# Minibinder design against a Flammeovirgaceae response regulator

The target is a response regulator from Flammeovirgaceae, possibly a single domain of the full protein. Its site is a helical face and the adjoining loops, where hydrophobic side chains lie among charged ones.

Target sequence: MDNNNYLIVEDQDIETMVTSRLIKKWFPDLVSTEKRNGKEALEYLSNSKNKFPGMIMVDLIMPIMDGFEFLERYDKTFHSKHPNTIVIVFTTSINPRDKTKALSFKCVSGFLEKPIGKDELMKVLK

Starting binder, 70 residues: PNPPPPPSSESEERRRLRERPEALKKMLQYYKREIRSDPPDDSDSDESEEDREVLEAMEREYRRLAEALQ

The two are predicted to dock like this:
């Protein structure tokens, strides 16, 4: 990761709380920014005043703009400019079709099932 | 080409609702293990208070979901 800032894109506060707390326990130097849907996440990433994150964790199912639409737009707009940013899809269930579709985006480095595990996250971060 | 219209938001929302209580239960159990294994260092730290708040929020949400699905 190029910096200690990471982005969580998740509409449910409890999921965000748990994820950010676990990551803080495992990697105390990482600092989260949290957005509630894909649209807010893209606005954040488009704002040059914001430091571009070293890691993005995005859920697939969200209101307004879901994770697949976020990944499509991210892949077109940001991936080539930020090749070192690690993009991880994280989700509550393993649906083979969702996994295949998520991994079809060039920007996606990993697909993790919730609750995220330390070892699984470390494998993607390497 | 334009992707086909997504499945109705109702269909995706229903699937998500069916999976949430079990996913939250797994997350709660995992989180309890993680905080128990962590530290002998300090039982009254700000870290312990944050963990308690997270646990309470998860238990409250689990109860809400379980009631909604009955």
């Amino acid at each position: 990761m190029d910096n200690n800032n990471y982005l969580i894109v998740e509409d449910q506060d409890i999921e965000t709380m748990v994820t950010s707390r676990l990551i803080k326990k495992w990697f105390p130097d990482l600092v989260s920014t949290e957005k509630r849907n894909g649209k807010e996440a893209l606005e954040y990433l488009s704002n040059s005043k914001n430091k571009f994150p070293g890691m993005i964790m995005v859920d697939l199912i969200m209101p307004i703009m879901d994770g697949f639409e976020f990944l499509e737009r991210y892949d077109k707009t940001f991936h080539s400019k930020h090749p070192n940013t690690i993009v991880i899809v994280f989700t509550t269930s393993i649906n083979p079709r969702d996994k295949t579709k998520a991994l079809s985006f060039k920007c996606v480095s990993g697909f993790l099932e919730k609750p995220i595990g330390k070892d699984e996250l470390m494998k993607v971060l390497k | 080409p334009n992707p086909p219209p997504p499945p109705s938001s109702e269909s995706e929302e229903r699937r998500r609702l069916r999976e949430r209580p079990e996913a939250l239960k797994k997350m709660l159990q995992y989180y309890k293990r993680e905080i128990r294994s962590d530290p002998p260092d300090d039982s009254d730290s700000d870290e312990s208070e944050e963990d308690r708040e997270v646990l309470e929020a998860m238990e409250r949400e689990y109860r809400r979901l379980a009631e909604a699905l009955q």

The binder meets the site with two helices. Its first helix lies against Glu15, Val18, Leu22 and Pro115 of the target, while its second contacts the target's Met17 and brings acidic side chains to Arg21 and Lys25.

All structures and effects on binding are computational estimates, untested by experiment. Each candidate is made from and compared with the baseline, the best design up to that point.

Candidate 1. With p.Ala23Leu in helix 1 and p.Glu50Ala in helix 2, the design ranks higher than the start. Leucine reaches the target's Glu15, Thr92 and Lys114, where alanine has no consistent contact. Binder Ala50 still rests against target Arg21 but gives up the salt bridge. The binder's Arg20, Tyr30 and Tyr31 also gain polar contacts. Added packing may outweigh the lost charge pair, though the mutations are not tested separately. Both enter the baseline.

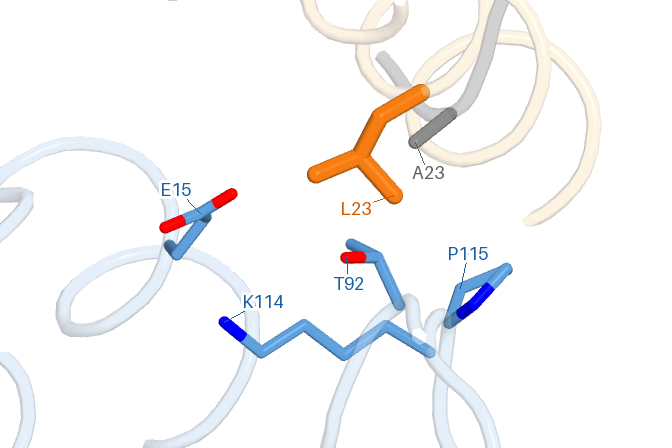
Close-up of p.Ala23Leu, with the old side chain in gray, the new one in orange and target Glu15, Thr92, Lys114 and Pro115 in blue. Dashes in these pictures mark polar contacts in a single prediction; only those that persist from model to model count as bonds in the text.

Candidate 2. Combining p.Glu19His in helix 1 with p.Val54Ile in helix 2 is inferior by the score. Neither residue at binder position 19 holds a contact. Val54 nestles among the target's Met17, Val18 and Arg21, whereas isoleucine keeps only Arg21, and binder Ala57 also loses target Met17. The extra carbon may push helix 2 off a close fit. The baseline stands.

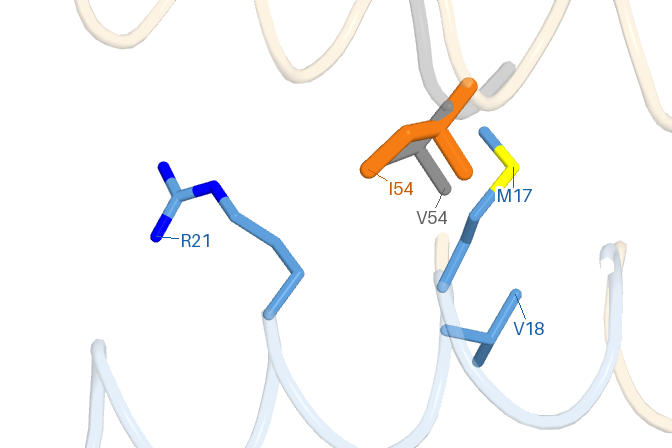
Close-up of p.Val54Ile with target Met17, Val18 and Arg21.

Candidate 3. The pair p.Arg15Lys in helix 1 and p.Val54Arg in helix 2 ranks far lower and is dropped. No reliable binding arrangement emerges. Binder Arg15 has no regular partner, so suspicion falls on position 54, where a long, positive side chain would crowd a largely hydrophobic spot beside the target's own Arg21.

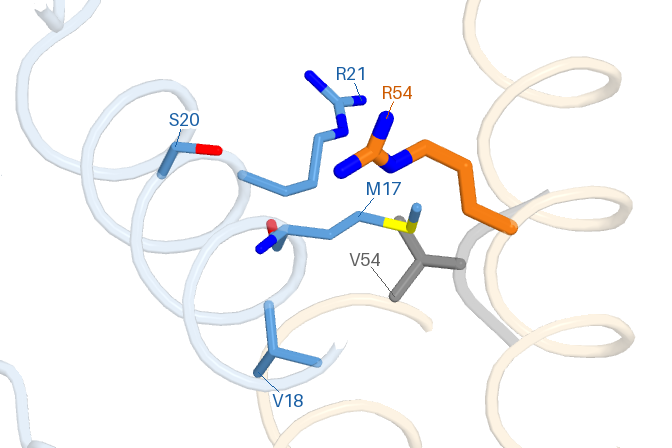
Close-up of p.Val54Arg, overlaid on the earlier design's pose, with target Met17, Val18, Ser20 and Arg21.

Candidate 4. Introducing p.Ser9Ala and p.Arg15Lys in helix 1 with p.Glu53Tyr in helix 2 leaves the rank about level. Binder positions 9 and 15 stay off the interface. Tyr53 lies against target Met17, which the glutamate only grazes, without an evident benefit. That Lys15 is tolerated here further implicates Arg54 in candidate 3. Nothing is carried forward.

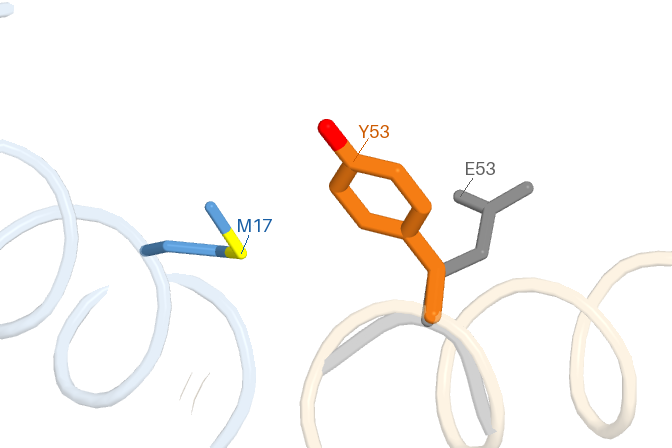
Close-up of p.Glu53Tyr with target Met17.

Candidate 5. The mutations p.Tyr31His in helix 1 and p.Glu53Asp in helix 2 give a design far inferior by the score, with no dependable placement on the target. In the baseline, binder Tyr31 hydrogen-bonds to target Arg21 and covers Arg21, Leu22 and Lys25. The smaller, more polar histidine probably cannot do both jobs, while position 53 is peripheral. Neither mutation is kept.

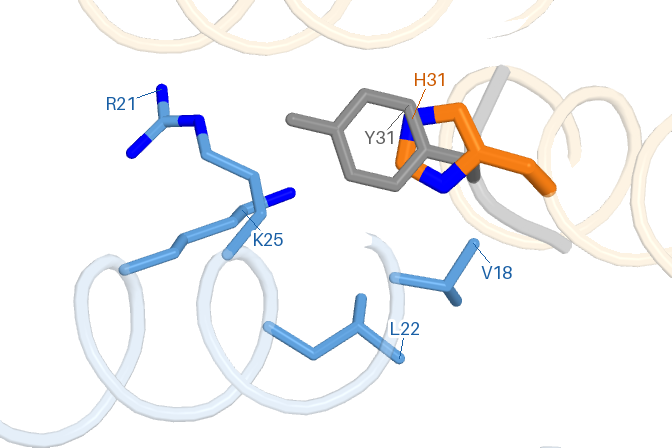
Close-up of p.Tyr31His with target Val18, Arg21, Leu22 and Lys25.

Candidate 6. Carrying p.Tyr31Val in helix 1 plus p.Glu47Trp and p.Met58Tyr in helix 2, this design ranks far lower and is discarded. Its position on the target is uncertain. Valine lacks the ring and hydroxyl of binder Tyr31. Bulky aromatics replace Glu47, which has a backbone hydrogen bond with target Arg21, and Met58, which touches target Val18. Any of the three could be responsible.

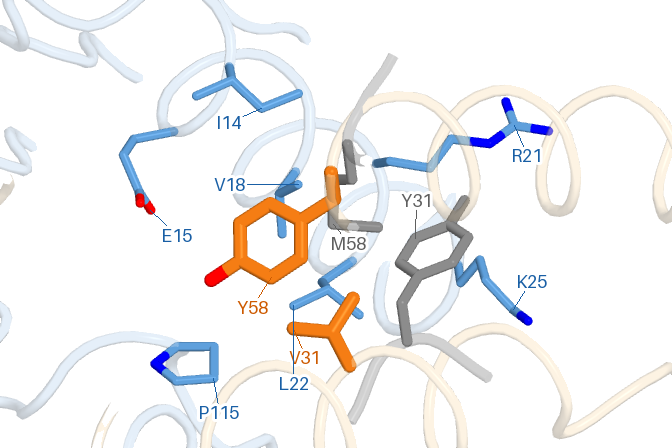
Close-up of p.Tyr31Val and p.Met58Tyr with target residues including Val18, Arg21, Leu22 and Lys25.

Candidate 7. Here p.Arg15His and p.Arg16His in helix 1 accompany p.Val54Tyr in helix 2, and the result is far inferior by the score. No convincing complex forms, so the baseline remains. Histidine is unlikely to preserve the salt bridge from binder Arg16 to target Asp11. Tyrosine is also another enlargement of Val54, consistent with limited room among target Met17, Val18 and Arg21.

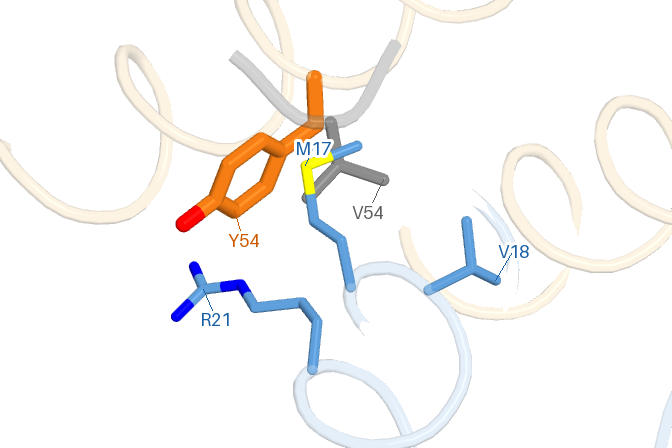
Close-up of p.Val54Tyr with target Met17, Val18 and Arg21.

Candidate 8. Making p.Glu12Tyr and p.Met27Val, both in helix 1, lowers the rank. Binder position 12 has no lasting contact either way. Val27 keeps methionine's contacts with target Val18 and Pro115 but loses Glu15, and binder Tyr30 and Tyr31 lose their hydrogen bonds to the target. A side chain that branches next to the backbone may unsettle this stretch of helix. The pair is set aside.

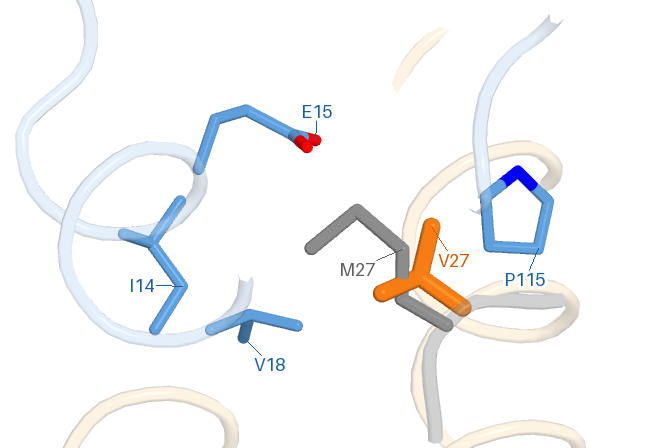
Close-up of p.Met27Val with target Ile14, Glu15, Val18 and Pro115.

Candidate 9. With p.Tyr30Gly in helix 1 and p.Glu53Val and p.Met58Lys in helix 2, the rank falls far below the baseline, which is retained. The binder cannot be placed with confidence. Its Tyr30 normally lies on target Leu22, Trp26 and Pro115 and hydrogen-bonds to the backbone of Lys118. Glycine removes that side chain and tends to weaken helices, while Lys58 would put a charge beside target Val18. The causes cannot be separated.

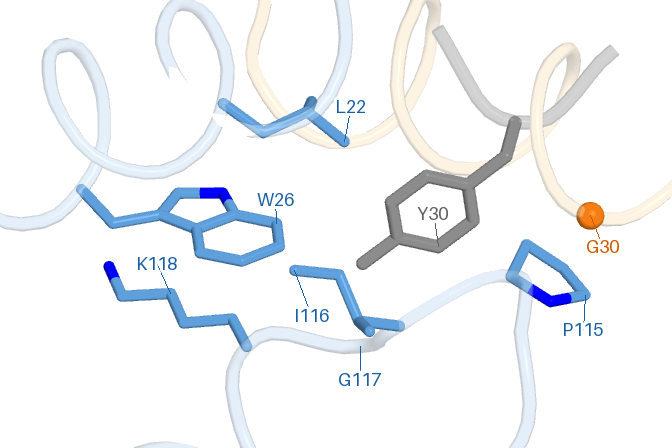
Close-up of p.Tyr30Gly with target residues including Leu22, Trp26, Pro115 and Lys118.

Candidate 10. The set p.Arg15Tyr and p.Met27Ile in helix 1 with p.Asp51Leu in helix 2 is far inferior by the score and goes no further. The modeled placement is unreliable. Leucine cannot form the salt bridges that binder Asp51 makes with target Arg21 and Lys25, a plausible cost. Ile27 also repeats the branching of the valine in candidate 8.

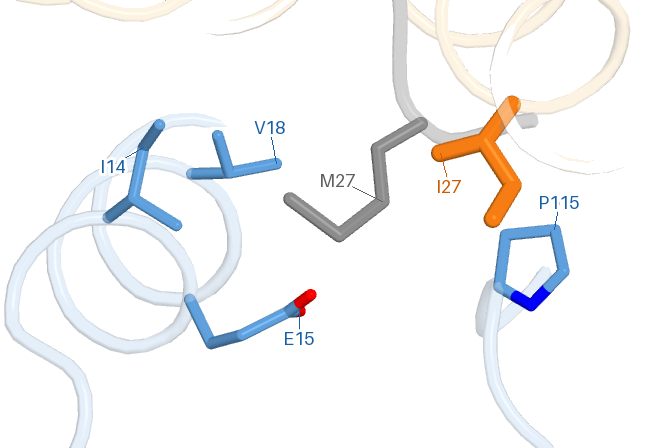
Close-up of p.Met27Ile with target Ile14, Glu15, Val18 and Pro115.

Candidate 11. Pairing p.Arg20Asp in helix 1 with p.Asp51Asn in helix 2 ranks far lower. Binder Arg20 hydrogen-bonds to target Gln12 and forms a salt bridge with Glu15, but aspartate holds neither. Neutral Asn51 trades the salt bridges to target Arg21 and Lys25 for a hydrogen bond to Arg21. The binder shifts, and its Leu23 leaves target Glu15 and Lys114. Lost charge complementarity on both helices is a likely explanation. The baseline is unchanged.

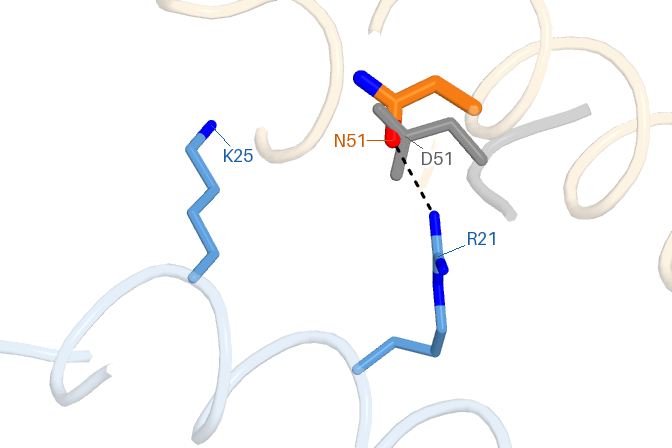
Close-up of p.Asp51Asn with target Arg21 and Lys25.

Candidate 12. Together, p.Met27Asn in helix 1 and p.Met58Ile in helix 2 are far superior by the score. Asn27 keeps only target Pro115, releasing Glu15 and Val18, while Ile58 adds target Ile14 to methionine's contact with Val18. The binder moves: its Leu24 now meets target Ile14 and Glu15, and its Tyr31 hydrogen-bonds to Glu15. Binder Arg16 and Arg20 lose their salt bridges to target Asp11 and Glu15, respectively. The gain may come from this new seating, and neither mutation can be credited alone. Both join the baseline.

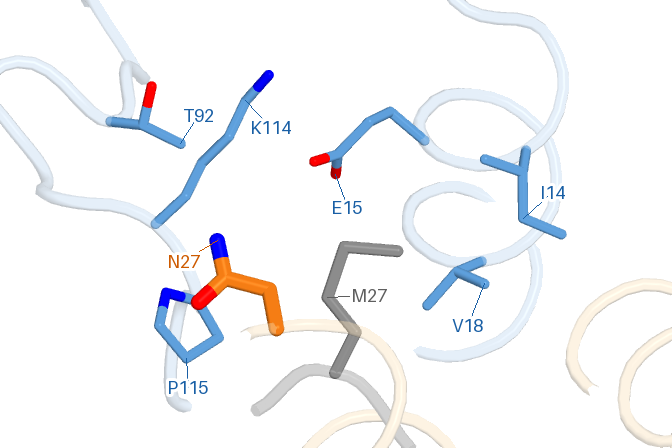
Close-up of p.Met27Asn with target residues including Ile14, Glu15, Val18 and Pro115.

Candidate 13. The helix 1 mutations p.Arg16Met and p.Tyr31Met rank lower and are not adopted. Met16 still touches target Ile61 but lacks the salt bridge that Arg16 now makes with target Asp98. Met31 retains target Val18 while losing tyrosine's packing against Glu15 and Pro115 and its hydrogen bond to Glu15. Both positions appear to benefit from a polar tip as well as a packing surface.

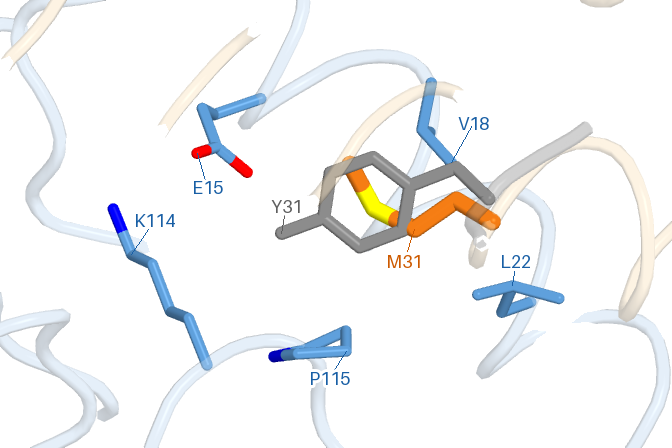
Close-up of p.Tyr31Met with target Glu15, Val18, Leu22, Lys114 and Pro115.

Candidate 14. Applying p.Asp38Glu in the loop between the helices and p.Glu53Ser in helix 2 leaves the score essentially unchanged. Binder residue 38 keeps its hydrogen bond with target Lys25, a backbone interaction that need not depend on side-chain length. Ser53 gives up only a marginal contact with target Met17. The baseline stays.

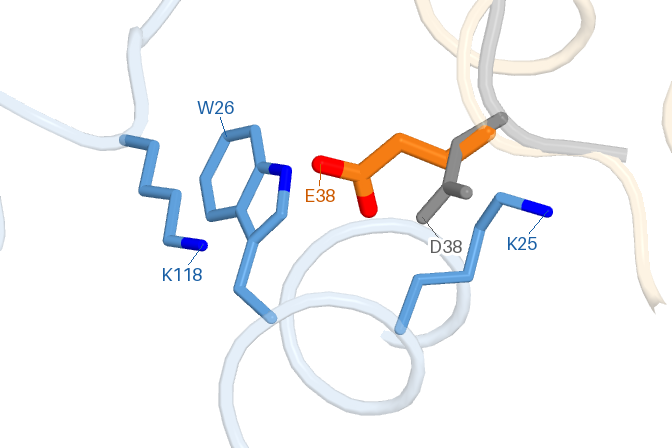
Close-up of p.Asp38Glu with target Lys25, Trp26 and Lys118.

Candidate 15. With p.Glu13Arg, p.Tyr30Ala and p.Glu34Val, all in helix 1, the design is superior by the score. Binder Glu13 sits near the like-charged target Asp66, whereas arginine hydrogen-bonds to the backbone of target Ile64. Ala30 preserves the Pro115 contact, all that Tyr30 still makes since the shift. Val34 packs against target Leu22 and Pro115, where glutamate merely brushes Leu22, and binder Leu17 gains target Met62 and Pro63. Relieved repulsion and better hydrophobic packing may both contribute. All three pass into the baseline.

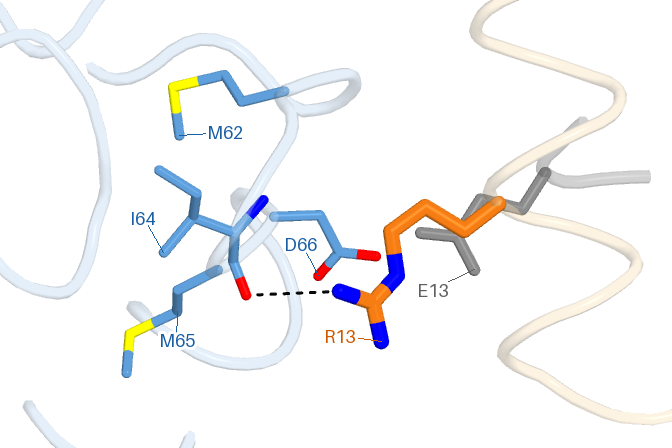
Close-up of p.Glu13Arg with target Met62, Ile64, Met65 and Asp66.

Candidate 16. The helix 1 combination p.Tyr31Met, p.Val34Glu and p.Ile35Phe ranks lower. Met31 again loses the hydrogen bond to target Glu15, along with packing against Glu15 and Lys114. Glu34 leaves target Pro115 but gains a backbone hydrogen bond with Lys25. Phe35 adds target Val18, yet it and binder Asp38 lose their backbone bonds with Lys25. The added contacts apparently fail to offset the losses, and none of these mutations is kept.

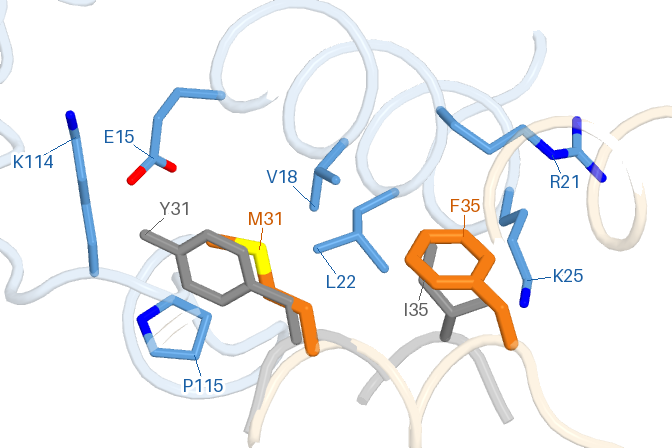
Close-up of p.Tyr31Met and p.Ile35Phe with target residues including Glu15, Val18, Leu22 and Lys25.

The best design overall is candidate 15, which ranks far higher than the start and has a confidently predicted interface. It carries p.Glu13Arg, p.Ala23Leu, p.Met27Asn, p.Tyr30Ala, p.Glu34Val, p.Glu50Ala and p.Met58Ile.

Final sequence: PNPPPPPSSESERRRRLRERPELLKKNLQAYKRVIRSDPPDDSDSDESEADREVLEAIEREYRRLAEALQ

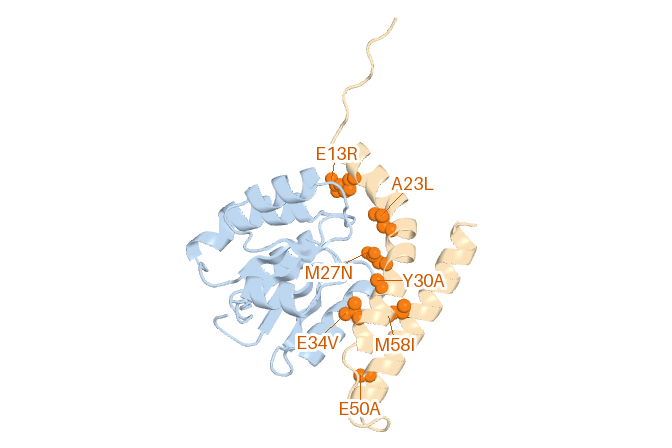
The whole final complex, with the target in pale blue, the binder in pale orange and side chains that differ from the start as orange spheres.

Because the mutations come in groups, the preferences at individual positions are inferences. The predictions favor aliphatic side chains over the target's hydrophobic face: binder Leu24, Leu28 and Ile58 on target Ile14, Val34 and Ile35 on target Leu22, and a compact Val54 among target Met17, Val18 and Arg21. Binder Tyr31 combines ring packing with a hydrogen bond to target Glu15, and every candidate that replaces it ranks lower. In the final arrangement, smaller residues suffice at binder positions 27 and 30.

Around this core, the predictions favor matched charges. Binder Glu47 pairs with target Arg21, and Asp51 with Arg21 and Lys25. At the other end, binder Arg16 and Arg20 pair with target Asp98 and Asp11, while Arg13 and Leu17 engage the target loop from Ile61 to Ile64. Binder positions 15 and 53 appear to contribute little. The changes to avoid, by these predictions, are enlarging Val54, replacing Tyr31, neutralizing Asp51, removing the positive charge at 16 or 20, and placing an acidic side chain near the target's Asp66.